Mutational analysis of a minibinder against a putative pterin-4-alpha-carbinolamine dehydratase

Target, a putative pterin-4-alpha-carbinolamine dehydratase from Comamonadaceae: MSTPEVRALKPTEVIMALAQVPGWGLSGDGEQVAIEKSFDFEQHSHALLFVNSVGWLSEKLNHHPELVLTYKRCVVRWNTHDVRGLSRLDFEAATQTDALLPA

Starting binder, 84 residues: MSLLEVARSFSEKYGFDPRERRAFELRLLKAIHEEARRDPEGRRLREAAREAGSGEAMERFEALLERYADRKMAEFERRARAAQ

This is the structural model for those sequences.
């Protein structure tokens, strides 16, 4: 109810926002465009804990990523299906995903 | 007029179906992104914007991106007219 209106970002807005989330890049084709980052861990258990933490974050945000866990690596992808592209919510989610890890 | 608004207007003018319009808009995004990474001024302004996070550095980067967008839009228009 109090959630800000979600809209597709302009191409220039996307590129400006990418500058503010280091390590995240563009992936996907057409309407499946997304922002994506790979996270590597020392142990599988650390990667699994991270995946679980992203899962809880996604519920808090009411916005859900694609997550791929491969041994000690997790790839996180955010996009906004309702706008067939990227929104501010994807970049907010990316920022909060990064914040799950120690500085 | 934003780049997406111009691209939408262009697509409507030339009769692109909705899927082709979205593919066209993504091509514009990718083209601007590639130019910003390729061009030394683009890299410099991107880094300044990243460091500052707001203010004039961000405005300068946005202005440069709009200039790239204008150039690429004109190029796409020429190609679309030539294909009629």
């Amino acid at each position: 109810m109090s959630t800000p209106e979600v809209r597709a970002l302009k191409p220039t807005e996307v590129i400006m926002a990418l500058a503010q989330v280091p390590g995240w890049g563009l992936s996907g084709d057409g309407e499946q465009v997304a922002i994506e980052k790979s996270f590597d861990f020392e142990q599988h258990s650390h990667a699994l804990l991270f995946v679980n933490s992203v899962g809880w974050l996604s519920e808090k945000l009411n916005h859900h990523p694609e997550l791929v866990l491969t041994y000690k690596r997790c790839v996180v992808r955010w996009n906004t299906h309702d706008v067939r592209g990227l929104s501010r919510l994807d970049f907010e989610a990316a920022t909060q995903t990064d914040a799950l890890l120690p500085a | 007029m934003s780049l997406l608004e111009v691209a939408r207007s262009f697509s409507e003018k030339y009769g692109f179906d909705p899927r082709e319009r979205r593919a066209f808009e993504l091509r514009l995004l990718k083209a601007i992104h590639e130019e910003a990474r390729r061009d030394p001024e683009g890299r410099r302004l991107r880094e300044a914007a990243r460091e500052a996070g707001s203010g004039e550095a961000m405005e300068r980067f946005e202005a440069l991106l709009e200039r790239y967008a204008d150039r690429k839009m004109a190029e796409f228009e020429r190609r679309a007219r030539a294909a009629q």

The site centered on a target helix bearing Pro11, Thr12, Ile15, Met16, Ala19 and Gln20. Beside it lay the target's strand residue Leu26, an acidic loop containing Asp29 and Glu31, and another loop carrying Arg84. All structures were predicted, and every binding outcome was computed from their interfaces rather than measured. Each mutant was compared with the parent sequence, meaning the best design at that point.

The first mutant changed binder Arg50, which rested on target Ala19 from helix 3, to His. Here the mutation lowered predicted binding. No reliable complex emerged, so the cause remained unclear.

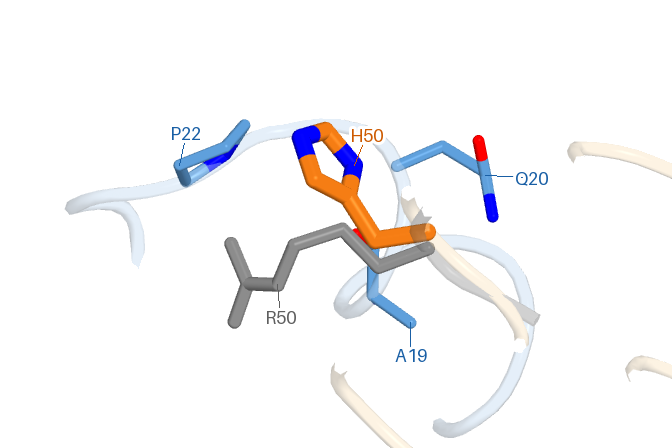
Arg50 to His near target Ala19, Gln20 and Pro22, with the old side chain gray, the new one orange and target residues blue. Only one of the repeated predictions is pictured each time, with dashes for its possible hydrogen bonds; the text goes by what most predictions agree on, which may be fewer bonds.

The next mutant combined Leu29 to Tyr, Arg46 to Tyr and Glu66 to Gln. Binder Leu29 had nestled among target Pro11, Val14, Ile15 and Leu26, while Arg46 touched target Ala19 and Glu66 hydrogen-bonded to target Thr12. The set was flagged as probably looser than the parent sequence, and its modelled placement was uncertain. Tyrosine may have crowded the Leu29 site, but no mutation was tested alone.

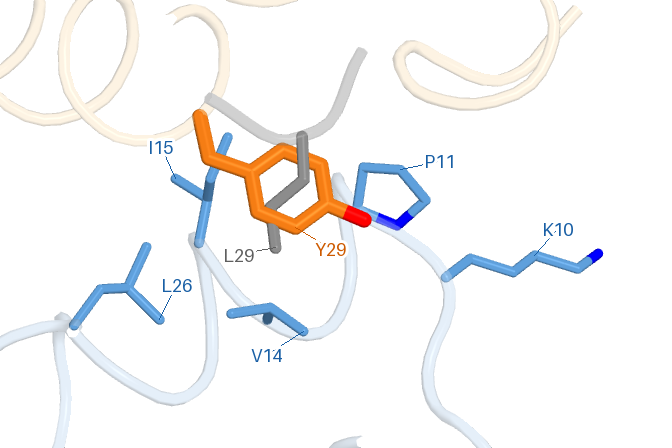
Leu29 to Tyr among target Pro11, Val14, Ile15 and Leu26.

Ala49 to Gly, Phe61 to Leu and Leu65 to Phe were made together. The backbone of binder Ala49 had hydrogen-bonded to target Gln20, and the other two residues covered target Ile15 and Met16 from helix 4. Binding was predicted to weaken relative to the parent sequence. Without a dependable structure, the effects of a more flexible helix and of reshaped packing could not be separated.

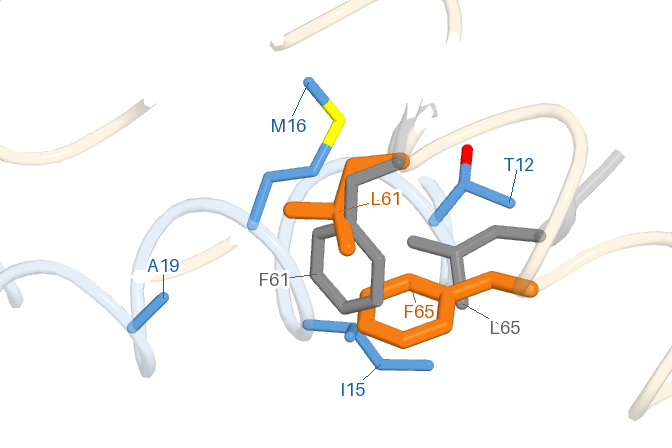
Leu65 to Phe and Phe61 to Leu against target Thr12, Ile15, Met16 and Ala19.

Binder Arg22, in helix 2, was changed to Phe. It had formed a salt bridge with target Glu31 while lying near the like charge of target Arg84. In this variant, the binder's predicted hold was weaker. Its position was unresolved, but losing the salt bridge may have outweighed any relief from repulsion.

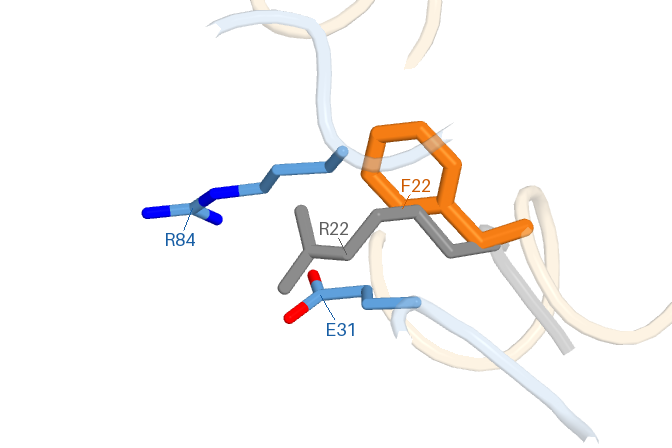
Arg22 to Phe beside target Glu31 and Arg84.

Arg22 to Lys was then combined with Leu3 to Phe and Ala49 to Phe, at binder positions contacting target Glu31 and Arg84, Pro11, and Gln20, respectively. Applied to the parent sequence, the set favored predicted binding, and all three mutations were carried forward. Phe49 kept the backbone hydrogen bond and added packing over target Met16, Ala19 and Gln20, while Phe3 stayed on Pro11. Lys22 gave up the salt bridge and only grazed target Val83 and Arg84. Elsewhere, binder Lys30 gained a salt bridge to target Asp29, and binder Leu4 lost contact with Pro11. The added aromatic packing plausibly helped, although no mutation could be credited individually.

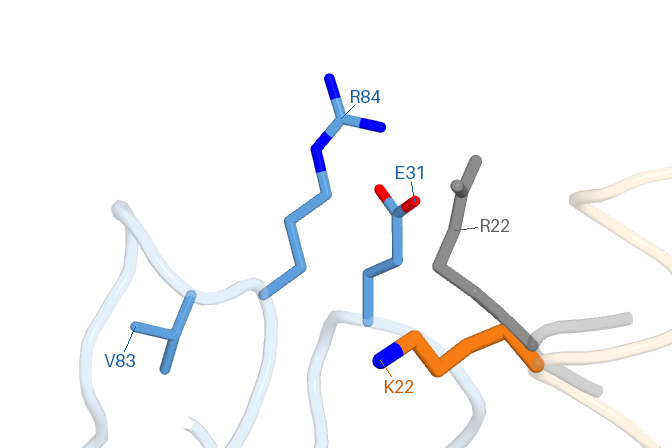
Arg22 to Lys near target Glu31, Val83 and Arg84.

Binder Lys22, with its light contact on target Val83 and Arg84, was next changed to Trp. Here the mutation sharply lowered predicted binding and left no trustworthy model. Together with the earlier phenylalanine, this suggested that the charged surroundings suited a flexible, basic side chain better than an aromatic ring.

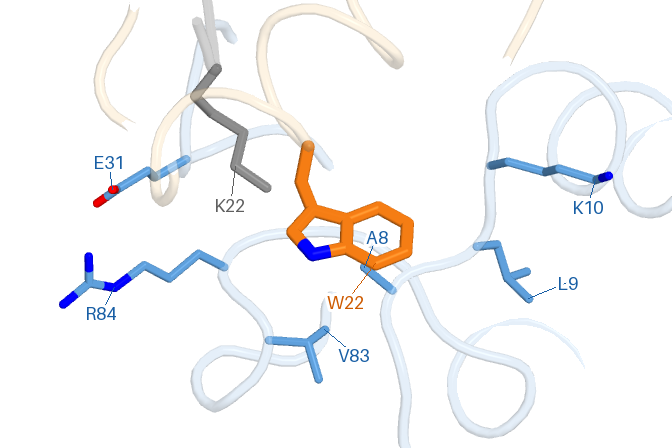
Lys22 to Trp, laid onto the earlier design's pose, near target Lys10, Glu31, Val83 and Arg84.

Leu4 to Glu replaced a residue of binder helix 1 that leaned on target Lys10. The prediction flagged it as probably tighter, and it became the parent sequence. Glu4 made no persistent target contact, so contacts did not explain the gain. Longer-range attraction to Lys10 was one possibility.

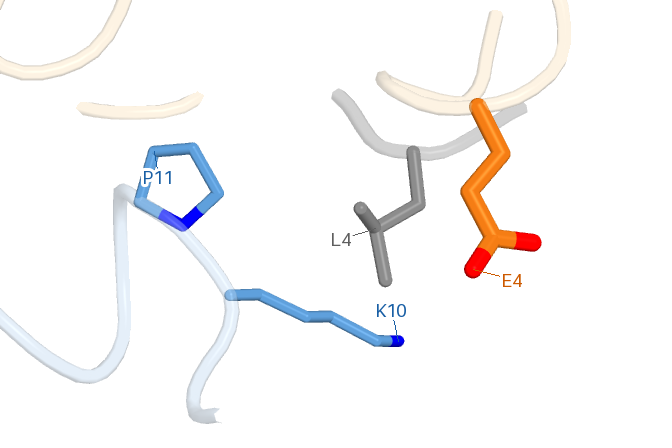
Leu4 to Glu near target Lys10 and Pro11.

Phe49 to Ile replaced the binder ring lying across target Met16, Ala19 and Gln20. The computed call was a large weakening relative to the parent sequence. No bound arrangement was well supported. Isoleucine, branched close to the backbone, may have fitted poorly where both small alanine and flat phenylalanine had been accommodated.

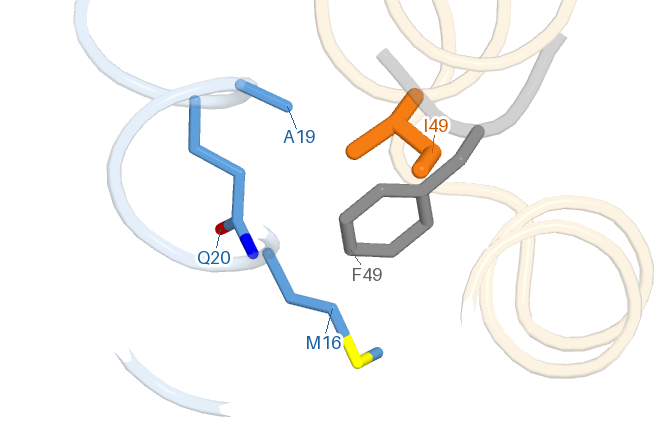
Phe49 to Ile against target Met16, Ala19 and Gln20.

Another mutant carried Lys30 to Arg, Arg46 to Ile and Arg50 to Tyr. Binder Lys30 had paired with target Asp29 and hydrogen-bonded to the backbone of target Gly28. Arg46 lay on target Ala19, and Arg50 skimmed Ala19 and Gln20. In this variant, the predicted hold was far weaker. The complex could not be modelled with confidence, and the loss could not be assigned to one mutation.

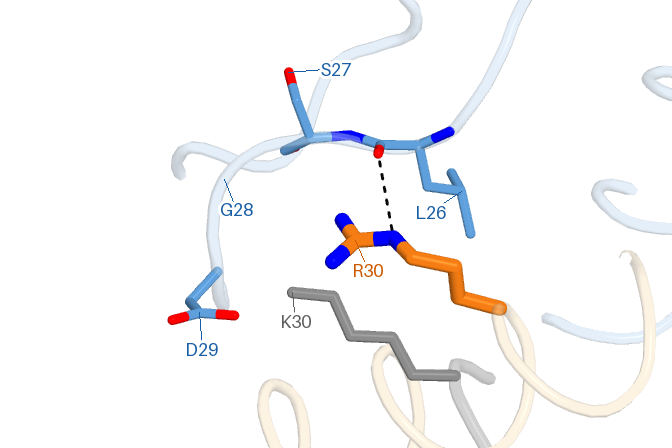
Lys30 to Arg beside target Leu26, Ser27, Gly28 and Asp29.

Binder His33, which sat against target Ile15 and Leu26, was changed to Ile. Applied to the parent sequence, this strongly disfavored predicted binding. Ile33 touched the same residues, while the binder's own Leu26 lost contact with target Gly30. That small difference hardly explained the drop, but histidine's shape or polarity may have mattered more than hydrophobicity.

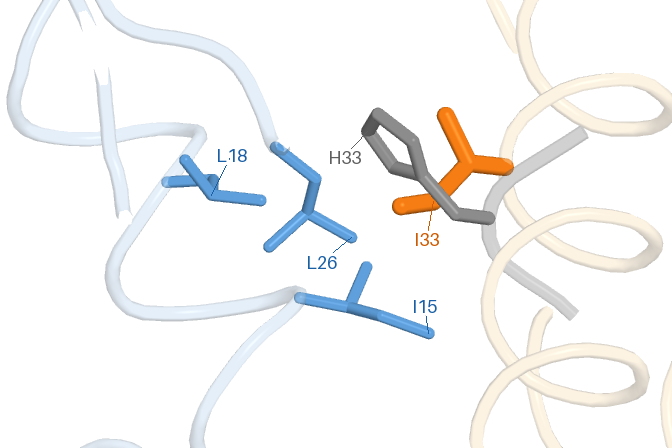
His33 to Ile against target Ile15, Leu18 and Leu26.

Gly53 to Leu altered a binder loop residue that just reached target Gln20. Here the mutation greatly lowered predicted binding, and the new contacts could not be established. The loop may have needed glycine's backbone freedom or lacked room for a side chain.

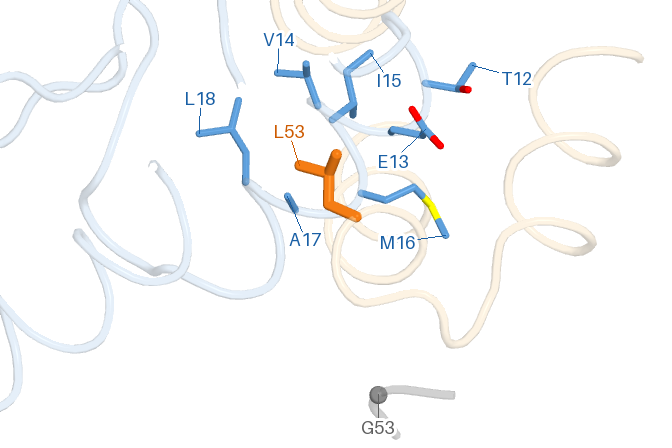
Gly53 to Leu, laid onto the earlier design's pose, with target residues Thr12 through Leu18.

Phe61 to Leu was then tested alone, at the binder position covering target Ile15 and Met16. It was flagged in the prediction as probably much looser than the parent sequence. Leu61 kept Met16 but no longer reached Ile15, and a new contact between binder Arg50 and target Pro22 did not compensate. The larger ring appeared necessary to span both hydrophobic side chains.

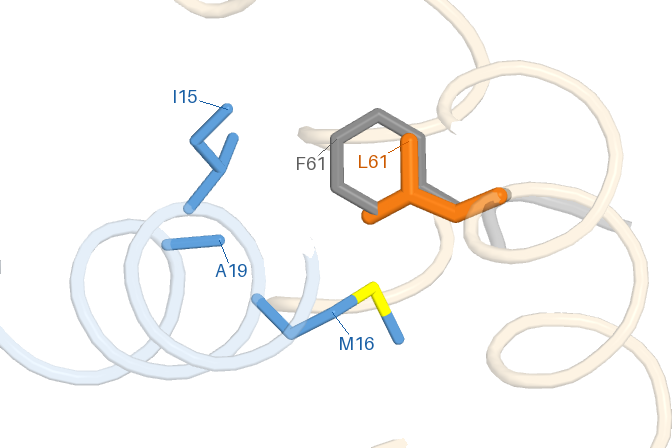
Phe61 to Leu near target Ile15, Met16 and Ala19.

Binder Leu26, in helix 2 against target Gly30 and Val33, was changed to Val. The computed call was a large improvement, and the mutation joined the parent sequence. Val26 retained both contacts and added target Asp29. Binder Lys22 now met target Glu31 and hydrogen-bonded to the backbone of target Arg84. The shorter side chain may have let the helix settle closer to both target loops.

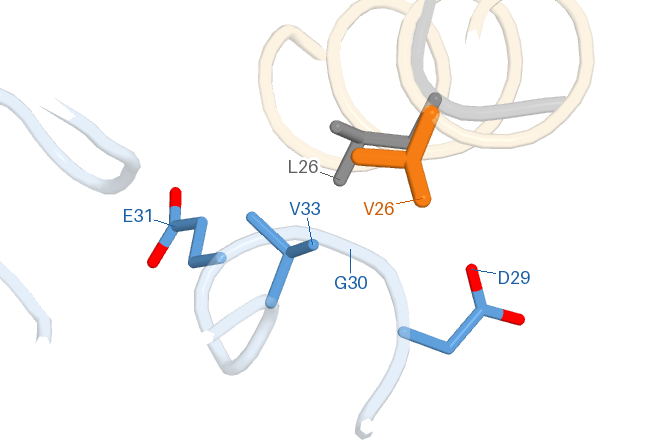
Leu26 to Val beside target Asp29, Gly30, Glu31 and Val33.

Glu62 to Lys reversed the charge of a binder residue adjoining target Met16. In this variant, the modelled hold was weaker. Lys62 still touched Met16, but target Thr12 lost its packing with binder Leu65 and its hydrogen bond with binder Glu66, suggesting that helix 4 had shifted.

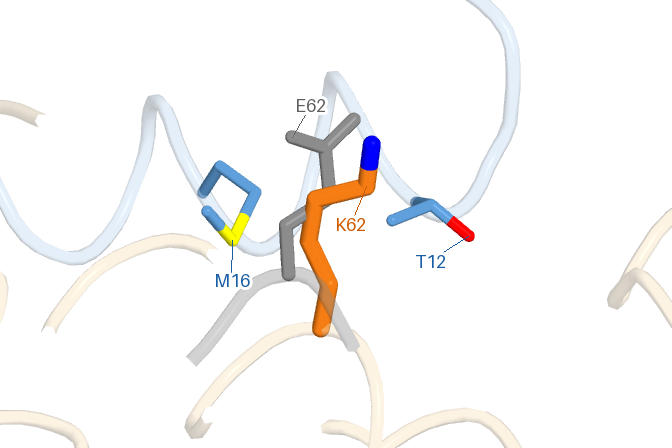
Glu62 to Lys near target Thr12 and Met16.

Binder Phe61, over target Ile15 and Met16, was also changed to Lys. Applied to the parent sequence, this heavily disfavored predicted binding, with no convincing placement on the target. As with leucine, the ring's coverage was probably missed, and burying a charge would have added a further cost.

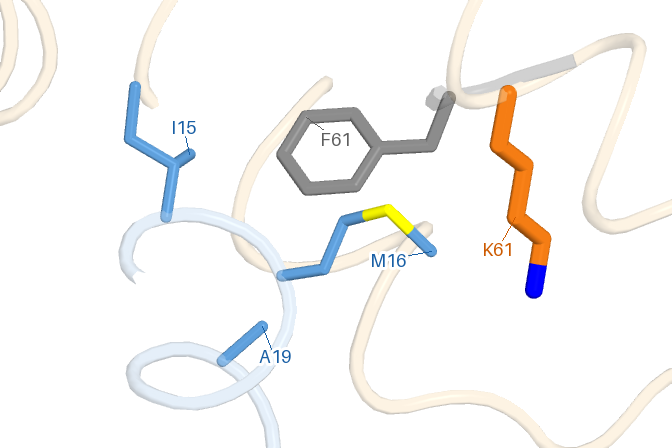
Phe61 to Lys near target Ile15, Met16 and Ala19.

Met58 to Glu changed another binder residue in contact with target Met16. Here predicted binding stayed about steady, and the parent sequence was retained. Glu58 kept the contact, and binder His33 gained one with target Leu18. The position may have been exposed enough for glutamate to pack with its carbon atoms while leaving its charge in water.

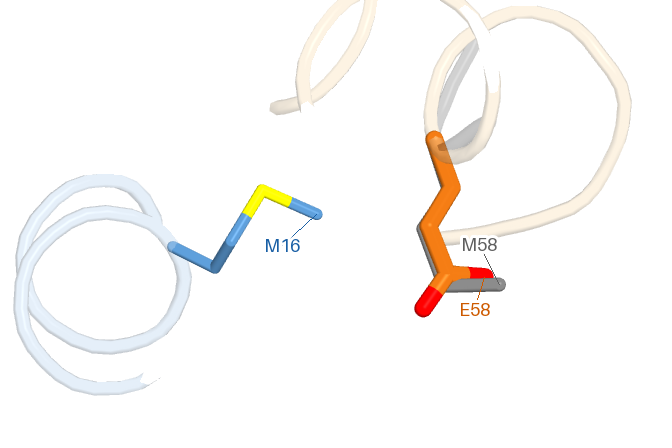
Met58 to Glu beside target Met16.

The best design carried Leu3 to Phe, Leu4 to Glu, Arg22 to Lys, Leu26 to Val and Ala49 to Phe. It was predicted to bind far better than the starting binder, with a confidently modelled interface.

Final binder: MSFEEVARSFSEKYGFDPRERKAFEVRLLKAIHEEARRDPEGRRLREAFREAGSGEAMERFEALLERYADRKMAEFERRARAAQ

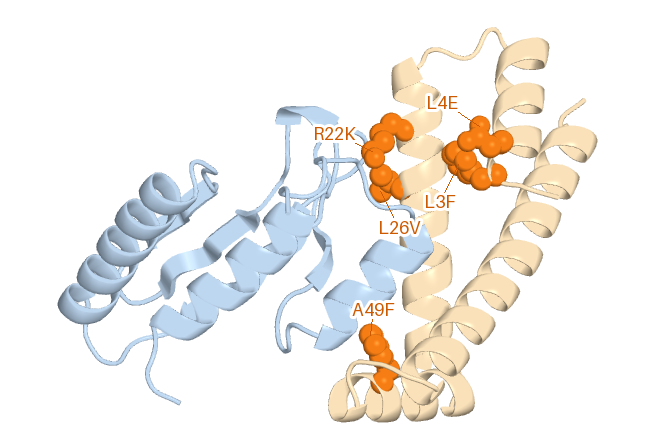
The final complex, with the target pale blue, the binder pale orange and side chains that differ from the start as orange spheres.

Overall, the predictions favored a binder that enclosed target Ile15 and Met16 in closely fitted, mostly hydrophobic side chains. Binder Leu29, Ile32, His33 and Leu65 lined this patch, with aromatic Phe49 and Phe61 spanning neighboring target residues. Toward the target loops, the favored arrangement was a compact Val26 flanked by Lys22 and Lys30, both hydrogen-bonded to target backbone. Binder Glu66 anchored target Thr12, glutamate was preferred to leucine at binder position 4, and position 58 tolerated a negative charge.

The predictions argued against aromatic residues at binder position 22, isoleucine at 33 or 49, leucine in place of Gly53, leucine or lysine at 61, and charge reversal at 62. They generally rewarded the fit of a side chain more than added bulk or hydrophobicity.